Designing a minibinder against a PadR family protein

The target is the transcription regulator PadR N-terminal domain-containing protein from Candidatus Bathyarchaeota archaeon.

Target sequence: MASVGAAGNSGVSKMKREFIERIVTSFLDVIVMAHFRDKSFSGYDVLTFVQKQHGLLLSPGTVYSRLYSMEREGLIKLVARRGKKRVYRLTDLGRLMVDVATSMDEIKAFIIKIFEQ

Starting binder sequence: MTREERERRARVDREAAEMPGMDFGEAAEILLELMDNPTEDTRRGTLRAIDILSAVFRREVRRRMR

This is the structural model for those sequences.
């Protein structure tokens, strides 16, 4: 039933969840930077935030890999290590990026329609 | 990743790069309709549209940061 052209309620719900997860992971950098703009955070904080905000249990690997990429892009920086725990803050570039992104009316409209319906 | 997947991703990246006039708002409205009325036939296209929208978004943000 879910495999060919005519999805039932369960199949439609599954596809919608798949789309939301793809959106969250595709925009994760901005989501993280918007929420943690002015405070330090760890990968655990990101996992917890996404789970509470969107009901999504992202894999830790997905989150850690994205944070590593953001660090290499210069958007966040490591400010402490506590054992295996890496603690980050946004750089000036990261704050500029998220400020630009969140000032775009078309982005705000999209986020509202996706997450506040 | 298969050769077909690499070629598809490369095409998506090129398409986003070659669409300087694409309006994020217009693309987002199309995506929202696809997401509200999903079918198995449109599922893959919808996921691809999310990937493209993400690329368009980053291009536009970087353009405005200059």

All structures and effects on binding described here are computational predictions, and none has been measured.

1. What happens when the binder takes Asp36Glu, Glu60Gln and Val61Leu together? Asp36, on helix 2, grazes the target's Lys16, while on helix 3 Glu60 rests against target Met104 and Val61 against target Val100 and Ala101. The result is a predicted gain over the starting design, and this variant becomes the baseline. Leu61 additionally reaches target Met97, Glu36 still grazes Lys16, and Gln60 only brushes target Met104 and Glu106. Binder Arg64 loses its salt bridge to that glutamate. The longer leucine may cover the hydrophobic patch better, but the three mutations share the credit.

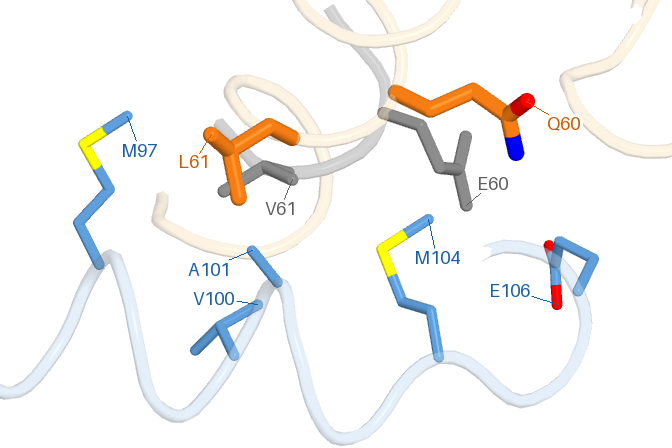
Val61Leu and Glu60Gln beside target Met97, Val100, Ala101, Met104 and Glu106, with old side chains in gray, new ones in orange and target residues in blue. Throughout, dashed lines are the polar contacts of just the one model drawn; only those that persist from model to model count as bonds in the text.

2. How does the baseline respond to Ala16Val, Gly21Gln and Arg64Lys? The first two sites lie on helix 1 with no lasting target contact, and Arg64, on helix 3, touches target Val100 and Met104. Predicted binding is essentially unchanged, so the baseline stays. Val16 and Gln21 remain off the interface, and Lys64 keeps the same partners, probably because lysine and arginine offer similar hydrocarbon stems.

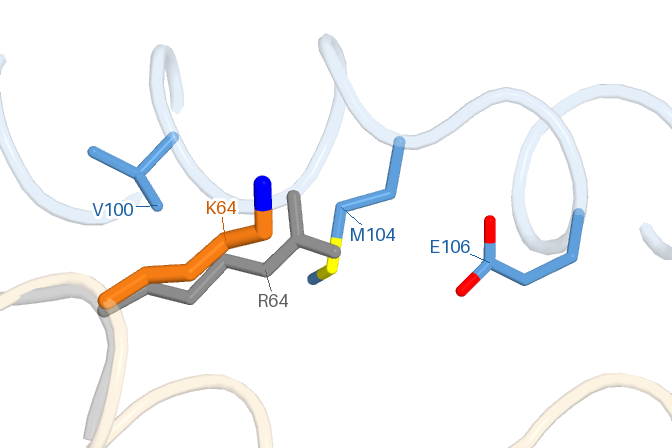
Arg64Lys with target Val100, Met104 and Glu106.

3. What does Phe24Trp do on helix 2, where the phenylalanine sits among target Phe27, Glu106, Ile107 and Phe110? It brings a predicted loss and is set aside. Tryptophan keeps those partners except Phe27, which also loses touch with binder Leu53. Other helix 2 contacts shift, and binder Glu36 gains a salt bridge to target Lys16. The larger ring may fit this aromatic cluster only by displacing its neighbors.

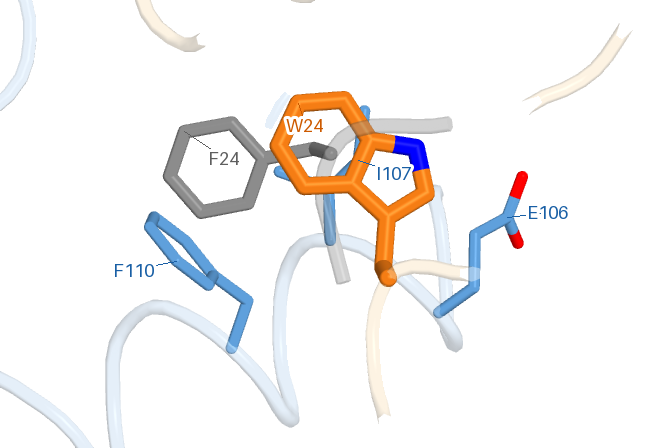
Phe24Trp with target Glu106, Ile107 and Phe110, the old binder laid onto the new pose.

4. How does a small polar residue fare there, with Phe24Ser replacing the ring that meets target Phe27, Glu106, Ile107 and Phe110? The model predicts a loss, and Phe24 stays. Serine makes no steady target contact, and binder Leu53 again parts from Phe27. Binder Phe57 and Leu61 pick up target Met104, and Arg64 regains its salt bridge, but these apparently cannot replace a buried aromatic ring.

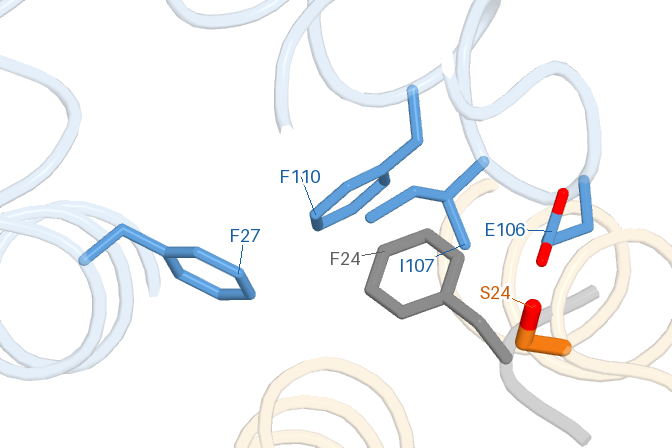
Phe24Ser with target Phe27, Glu106, Ile107 and Phe110.

5. What comes of combining Ala28Asp, Leu61Met and Met65Leu? Ala28, on helix 2, lies against target Phe110, while Leu61 and Met65, on helix 3, together cover target Leu96, Met97, Val100 and Ala101. A large predicted loss follows, and none is kept. Asp28 forms a salt bridge with target Lys113 but still presses on Phe110. Met61 lets go of Val100, Leu65 keeps its partners, and binder contacts with target Phe27 and Phe110 thin out. Burying a carboxylate against an aromatic ring is a plausible cost, though this round does not isolate it.

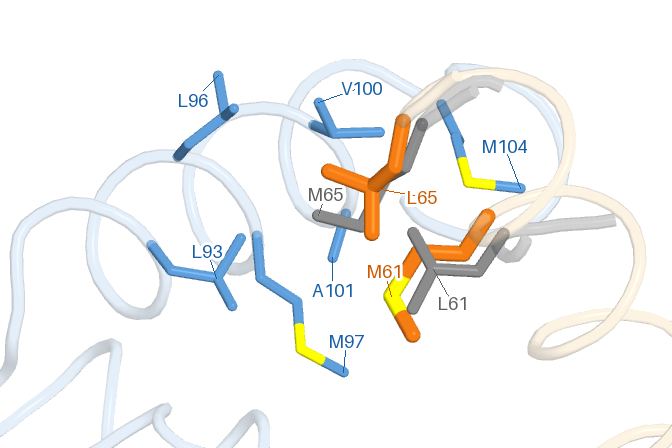
Leu61Met and Met65Leu with target Leu93, Leu96, Met97, Val100, Ala101 and Met104.

6. Where do Phe24Asn, Glu40Lys and Ser54Ala take the design? Phe24 occupies its cluster around target Phe27 and Phe110, and on helix 3 Glu40 skims target Met15 while Ser54 touches Phe27. They add up to a predicted loss, leaving the baseline in place. Asn24 reaches only target Ile107, whereas Lys40 and Ala54 preserve the earlier contacts. Given round 4, the missing ring is the likeliest cause, although the other mutations may contribute.

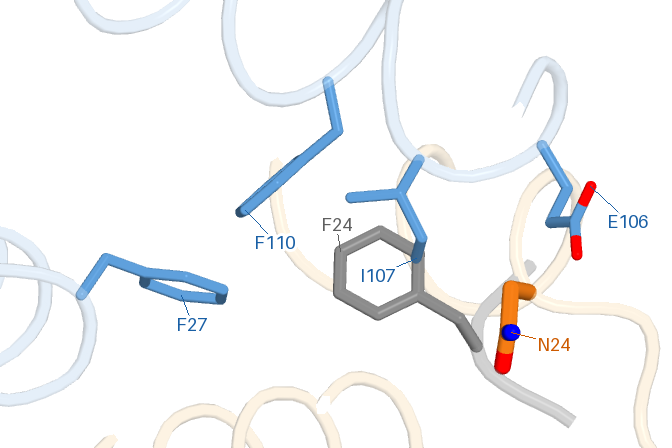
Phe24Asn with target Phe27, Glu106, Ile107 and Phe110.

7. What is the effect of Leu53Met, at a helix 3 position that spans target Phe27 and Phe110? The swap is a predicted loss and is dropped. Methionine touches only Phe110, and binder Phe24 also loses Phe27. Both side chains are hydrophobic, so shape probably matters: branched leucine may support the surrounding rings better than a flexible chain does.

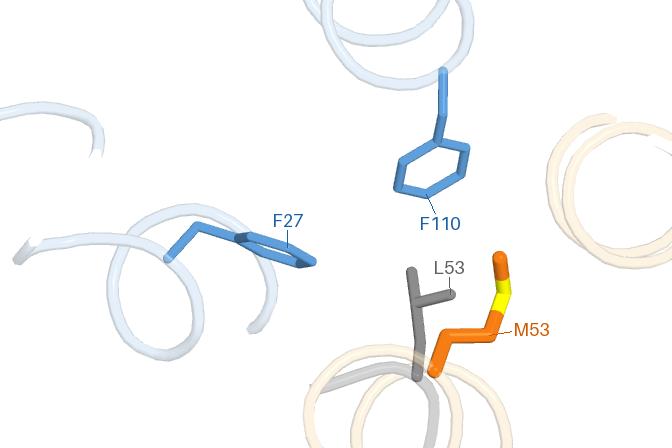
Leu53Met with target Phe27 and Phe110.

8. How does Leu47Gly play out on helix 3, where the leucine lies across target Glu18, Phe19 and Arg22? The prediction is a loss, so Leu47 remains. Gly47 makes a backbone hydrogen bond to Arg22, but the side-chain packing is gone, and binder Pro38 slips off Phe19. Glycine probably leaves nonpolar surface uncovered and may also loosen the helix.

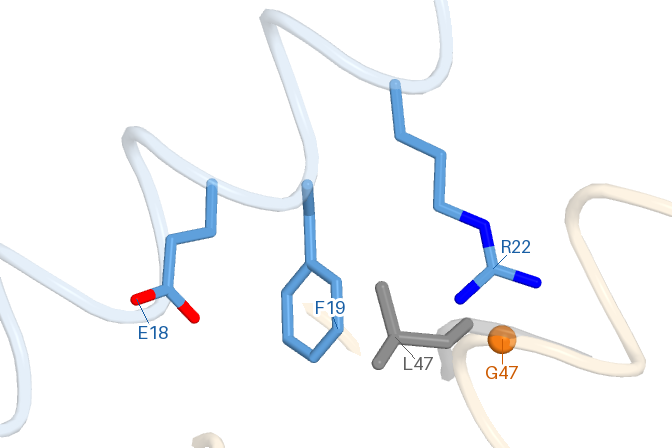
Leu47Gly with target Glu18, Phe19 and Arg22.

9. What follows from Phe24Thr, Phe57Ser and Arg64Gln? Phe57, on helix 3, touches target Val30 and Ala101 and shares target Phe27 and Ile107 with binder Phe24, while Arg64 meets target Val100 and Met104. The predicted loss is large, and the set is discarded. The model cannot place this binder reliably, so there are no new contacts to read. Replacing both rings with small polar groups presumably empties the hydrophobic center of the interface.

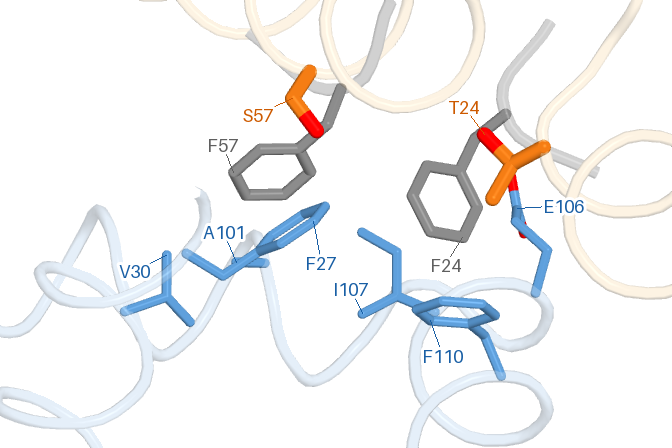
Phe24Thr and Phe57Ser laid onto the earlier design's pose, with target Phe27, Val30, Ala101, Glu106, Ile107 and Phe110.

10. What does Thr46Ile change on helix 3, where the threonine rests on target Phe19? It yields a predicted gain and joins the round 1 mutations in a new baseline. Ile46 touches the same ring, while binder Leu32 and Met35 lose target Ile114 and binder Leu53 loses target Phe27. The contacts alone do not explain the gain. Isoleucine keeps threonine's branching but trades its hydroxyl for hydrocarbon, which likely suits an aromatic neighbor and favors the helix.

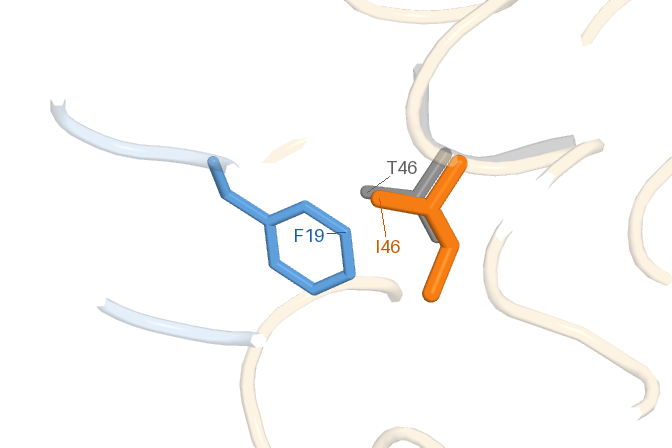
Thr46Ile with target Phe19.

11. How do Pro38Ala, Ser54Ala and Phe57Leu compare with this baseline? Pro38, in the loop before helix 3, nestles among target Val12, Met15, Lys16 and Phe19. Ser54 brushes target Ser26 and Phe27, and Phe57 meets target Phe27, Val30, Ala101 and Ile107. Together they give a large predicted loss and go no further. Ala54 settles closer to its partners, but Ala38 merely grazes Met15, and Leu57 misses Val30 and Ala101. Thinner packing at two separate sites is the likely cause, with neither one's share known.

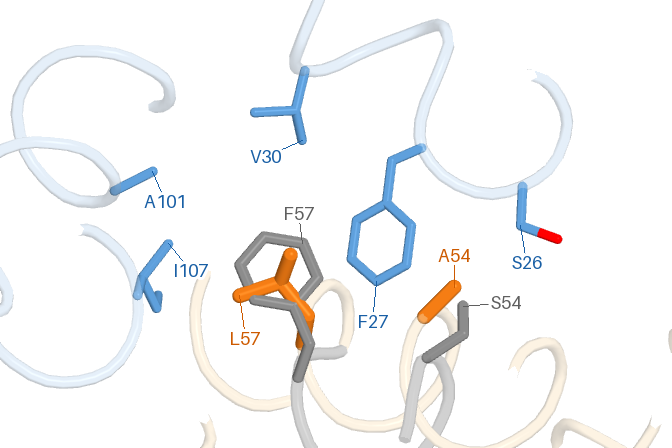
Phe57Leu and Ser54Ala with target Ser26, Phe27, Val30, Ala101 and Ile107.

12. What about Glu15Thr, at a helix 1 position with no persistent target contact? The prediction comes out about level, and the baseline keeps Glu15. Threonine does not engage the target either, which probably explains why removing the charge matters so little.

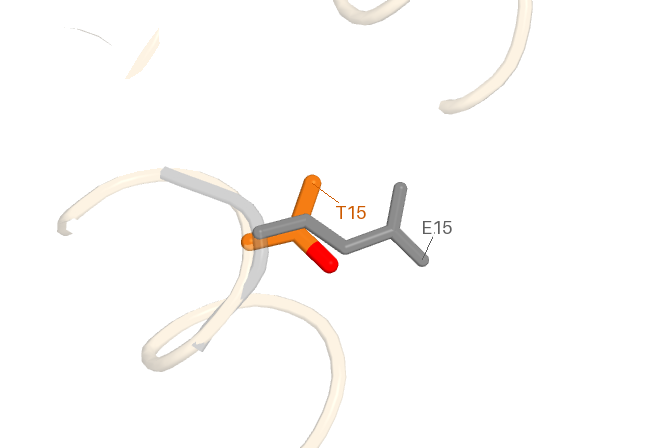
Glu15Thr, with no target residue near enough to be drawn.

13. What does Arg64Lys do by itself, now that the arginine touches only target Met104? There is no appreciable predicted change, and arginine stays. Lysine touches Met104 and adds target Val100. As in round 2, either long, positively charged side chain seems to serve at this end of helix 3, and an extra contact need not mean a better design.

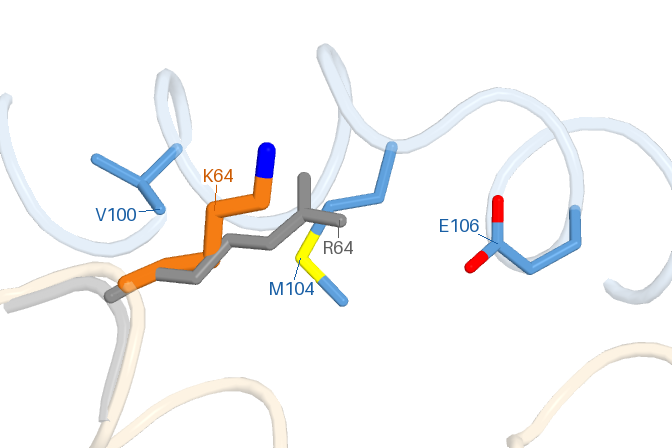
Arg64Lys beside target Val100, Met104 and Glu106.

14. How does Phe24Met fare, putting a flexible hydrophobic chain where the ring contacts target Phe27, Glu106, Ile107 and Phe110? It registers as a predicted loss and is not adopted. Met24 retains only Glu106, and several helix 3 contacts rearrange. Taken with the tryptophan and serine results, this suggests that the site favors phenylalanine's particular size and flat shape.

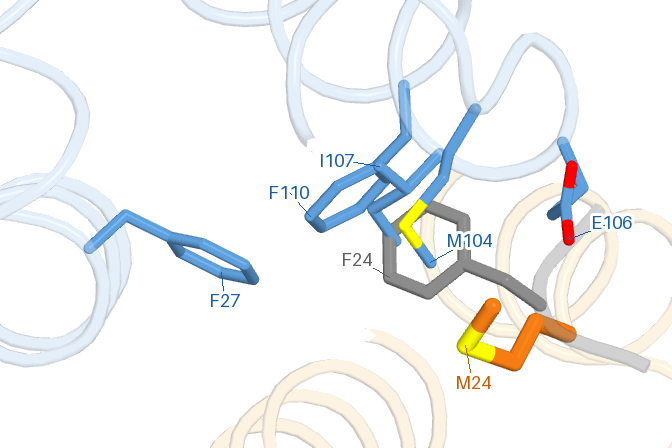
Phe24Met with target Phe27, Met104, Glu106, Ile107 and Phe110.

15. What happens with Phe57Glu, at the helix 3 position surrounded by target Phe27, Val30, Ala101 and Ile107? This single mutation causes a large predicted loss, so Phe57 is retained. No dependable binding arrangement emerges for the variant. Glutamate would remove the ring's packing and bring a charge into a nonpolar pocket, a likely double penalty.

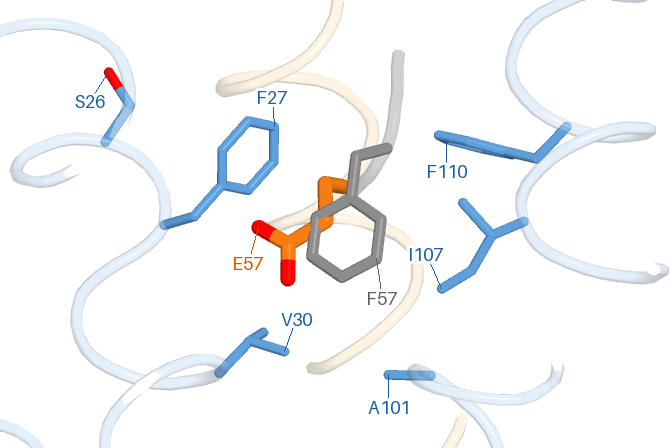
Phe57Glu with target Ser26, Phe27, Val30, Ala101, Ile107 and Phe110.

16. What do Ser54Ala, Arg64Lys and Met65Ile do along helix 3? Ser54 lightly touches target Ser26 and Phe27, Arg64 meets target Met104, and Met65 covers target Leu96, Met97 and Val100. The trio ends in a predicted loss, and the baseline holds. Ala54 packs more closely and Lys64 adds Val100, but Ile65 no longer reaches Leu96. Since Arg64Lys was neutral alone, suspicion falls on isoleucine's shorter reach or on Ser54Ala, which has not been tested separately.

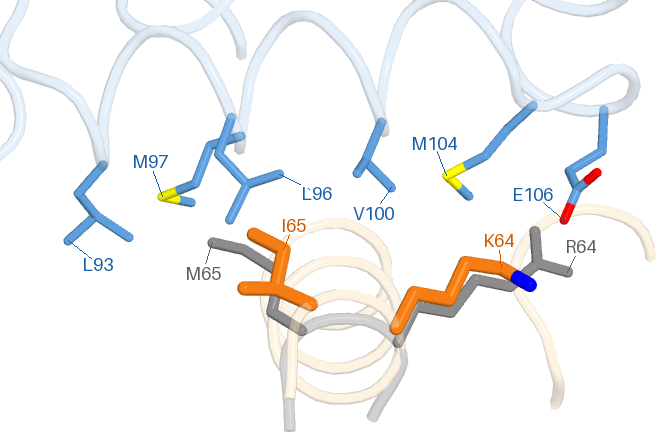
Met65Ile and Arg64Lys with target Leu93, Leu96, Met97, Val100, Met104 and Glu106.

17. How does the design take Glu29Asp, Glu36Asp and Leu47Ile? On helix 2, Glu29 forms a salt bridge with target Lys113 and Glu36 a backbone hydrogen bond with target Lys16, while Leu47 lies on target Glu18, Phe19 and Arg22. Predicted binding holds about steady, and the mutations are not carried forward. The shorter Asp29 only grazes Lys113, but Asp36 and Ile47 keep their contacts. Preserving charge and hydrophobic bulk appears to be enough here.

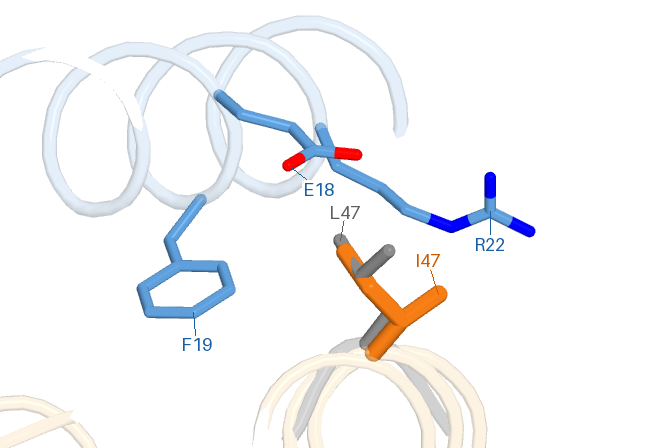
Leu47Ile with target Glu18, Phe19 and Arg22.

18. What results from Glu29Phe, which puts an aromatic ring in place of the acid paired with target Lys113? The answer is a predicted loss, and Glu29 stays. Phe29 finds no stable partner, and binder Asp23 ends up near the like-charged target Glu106, although binder Glu36 gains a salt bridge to target Lys16. Since aspartate was tolerated in round 17, a negative charge near Lys113 may matter more than a close salt bridge.

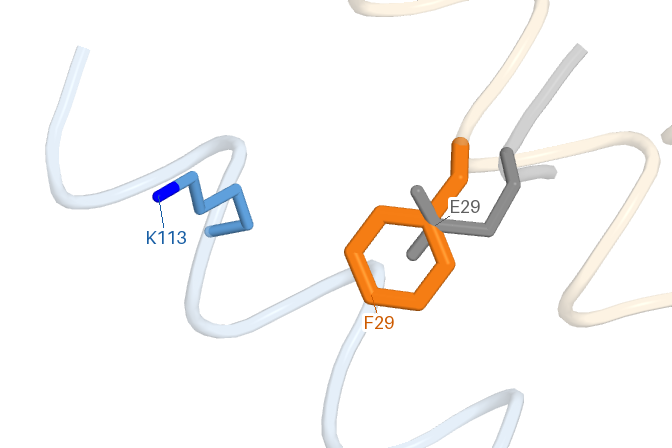
Glu29Phe with target Lys113.

The best design overall is the baseline from round 10, which carries Asp36Glu, Thr46Ile, Glu60Gln and Val61Leu. It shows a predicted gain over the start, and its interface is modelled with confidence.

Final binder sequence: MTREERERRARVDREAAEMPGMDFGEAAEILLELMENPTEDTRRGILRAIDILSAVFRRQLRRRMR

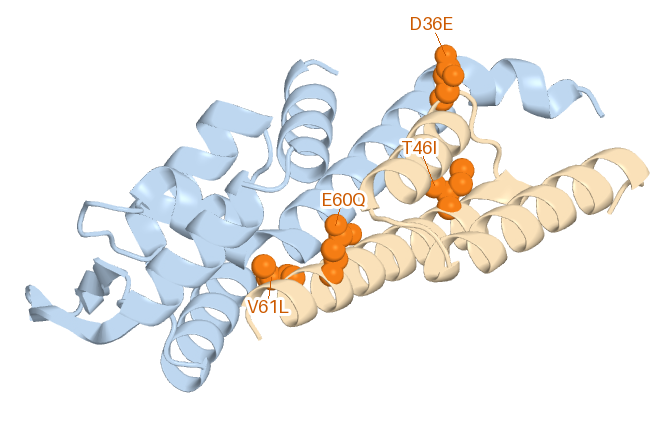
The whole final complex, with the target in pale blue, the binder in pale orange and side chains that differ from the start as orange spheres.

So what does this target want from a binder? The predictions favor a hydrophobic face on helices 2 and 3, centered on binder Phe24 and Phe57 around target Phe27 and Ile107. Every variant that replaces either ring is a predicted loss, always a large one when position 57 is involved. Nearby, binder position 53 does better with leucine than with methionine.

On either side of that center, the predictions favor nonpolar side chains with enough bulk and reach. Target Phe19 is well served by isoleucine at binder position 46, leucine or isoleucine at 47, and probably proline at 38. The patch around target Met97 and Val100 appears to suit binder Leu61 and Met65, though that evidence comes from combined mutations. At the rim, an acidic residue at binder position 29 complements target Lys113, while position 64 accepts arginine or lysine, and the helix 1 mutations tried make little difference.

The predictions argue against resizing the two phenylalanines or making them polar, placing glycine at binder position 47, and trading the acid at 29 for a ring. They also disfavor charge within the hydrophobic face, clearly at binder position 57 and possibly at 28, even where a new salt bridge comes with it.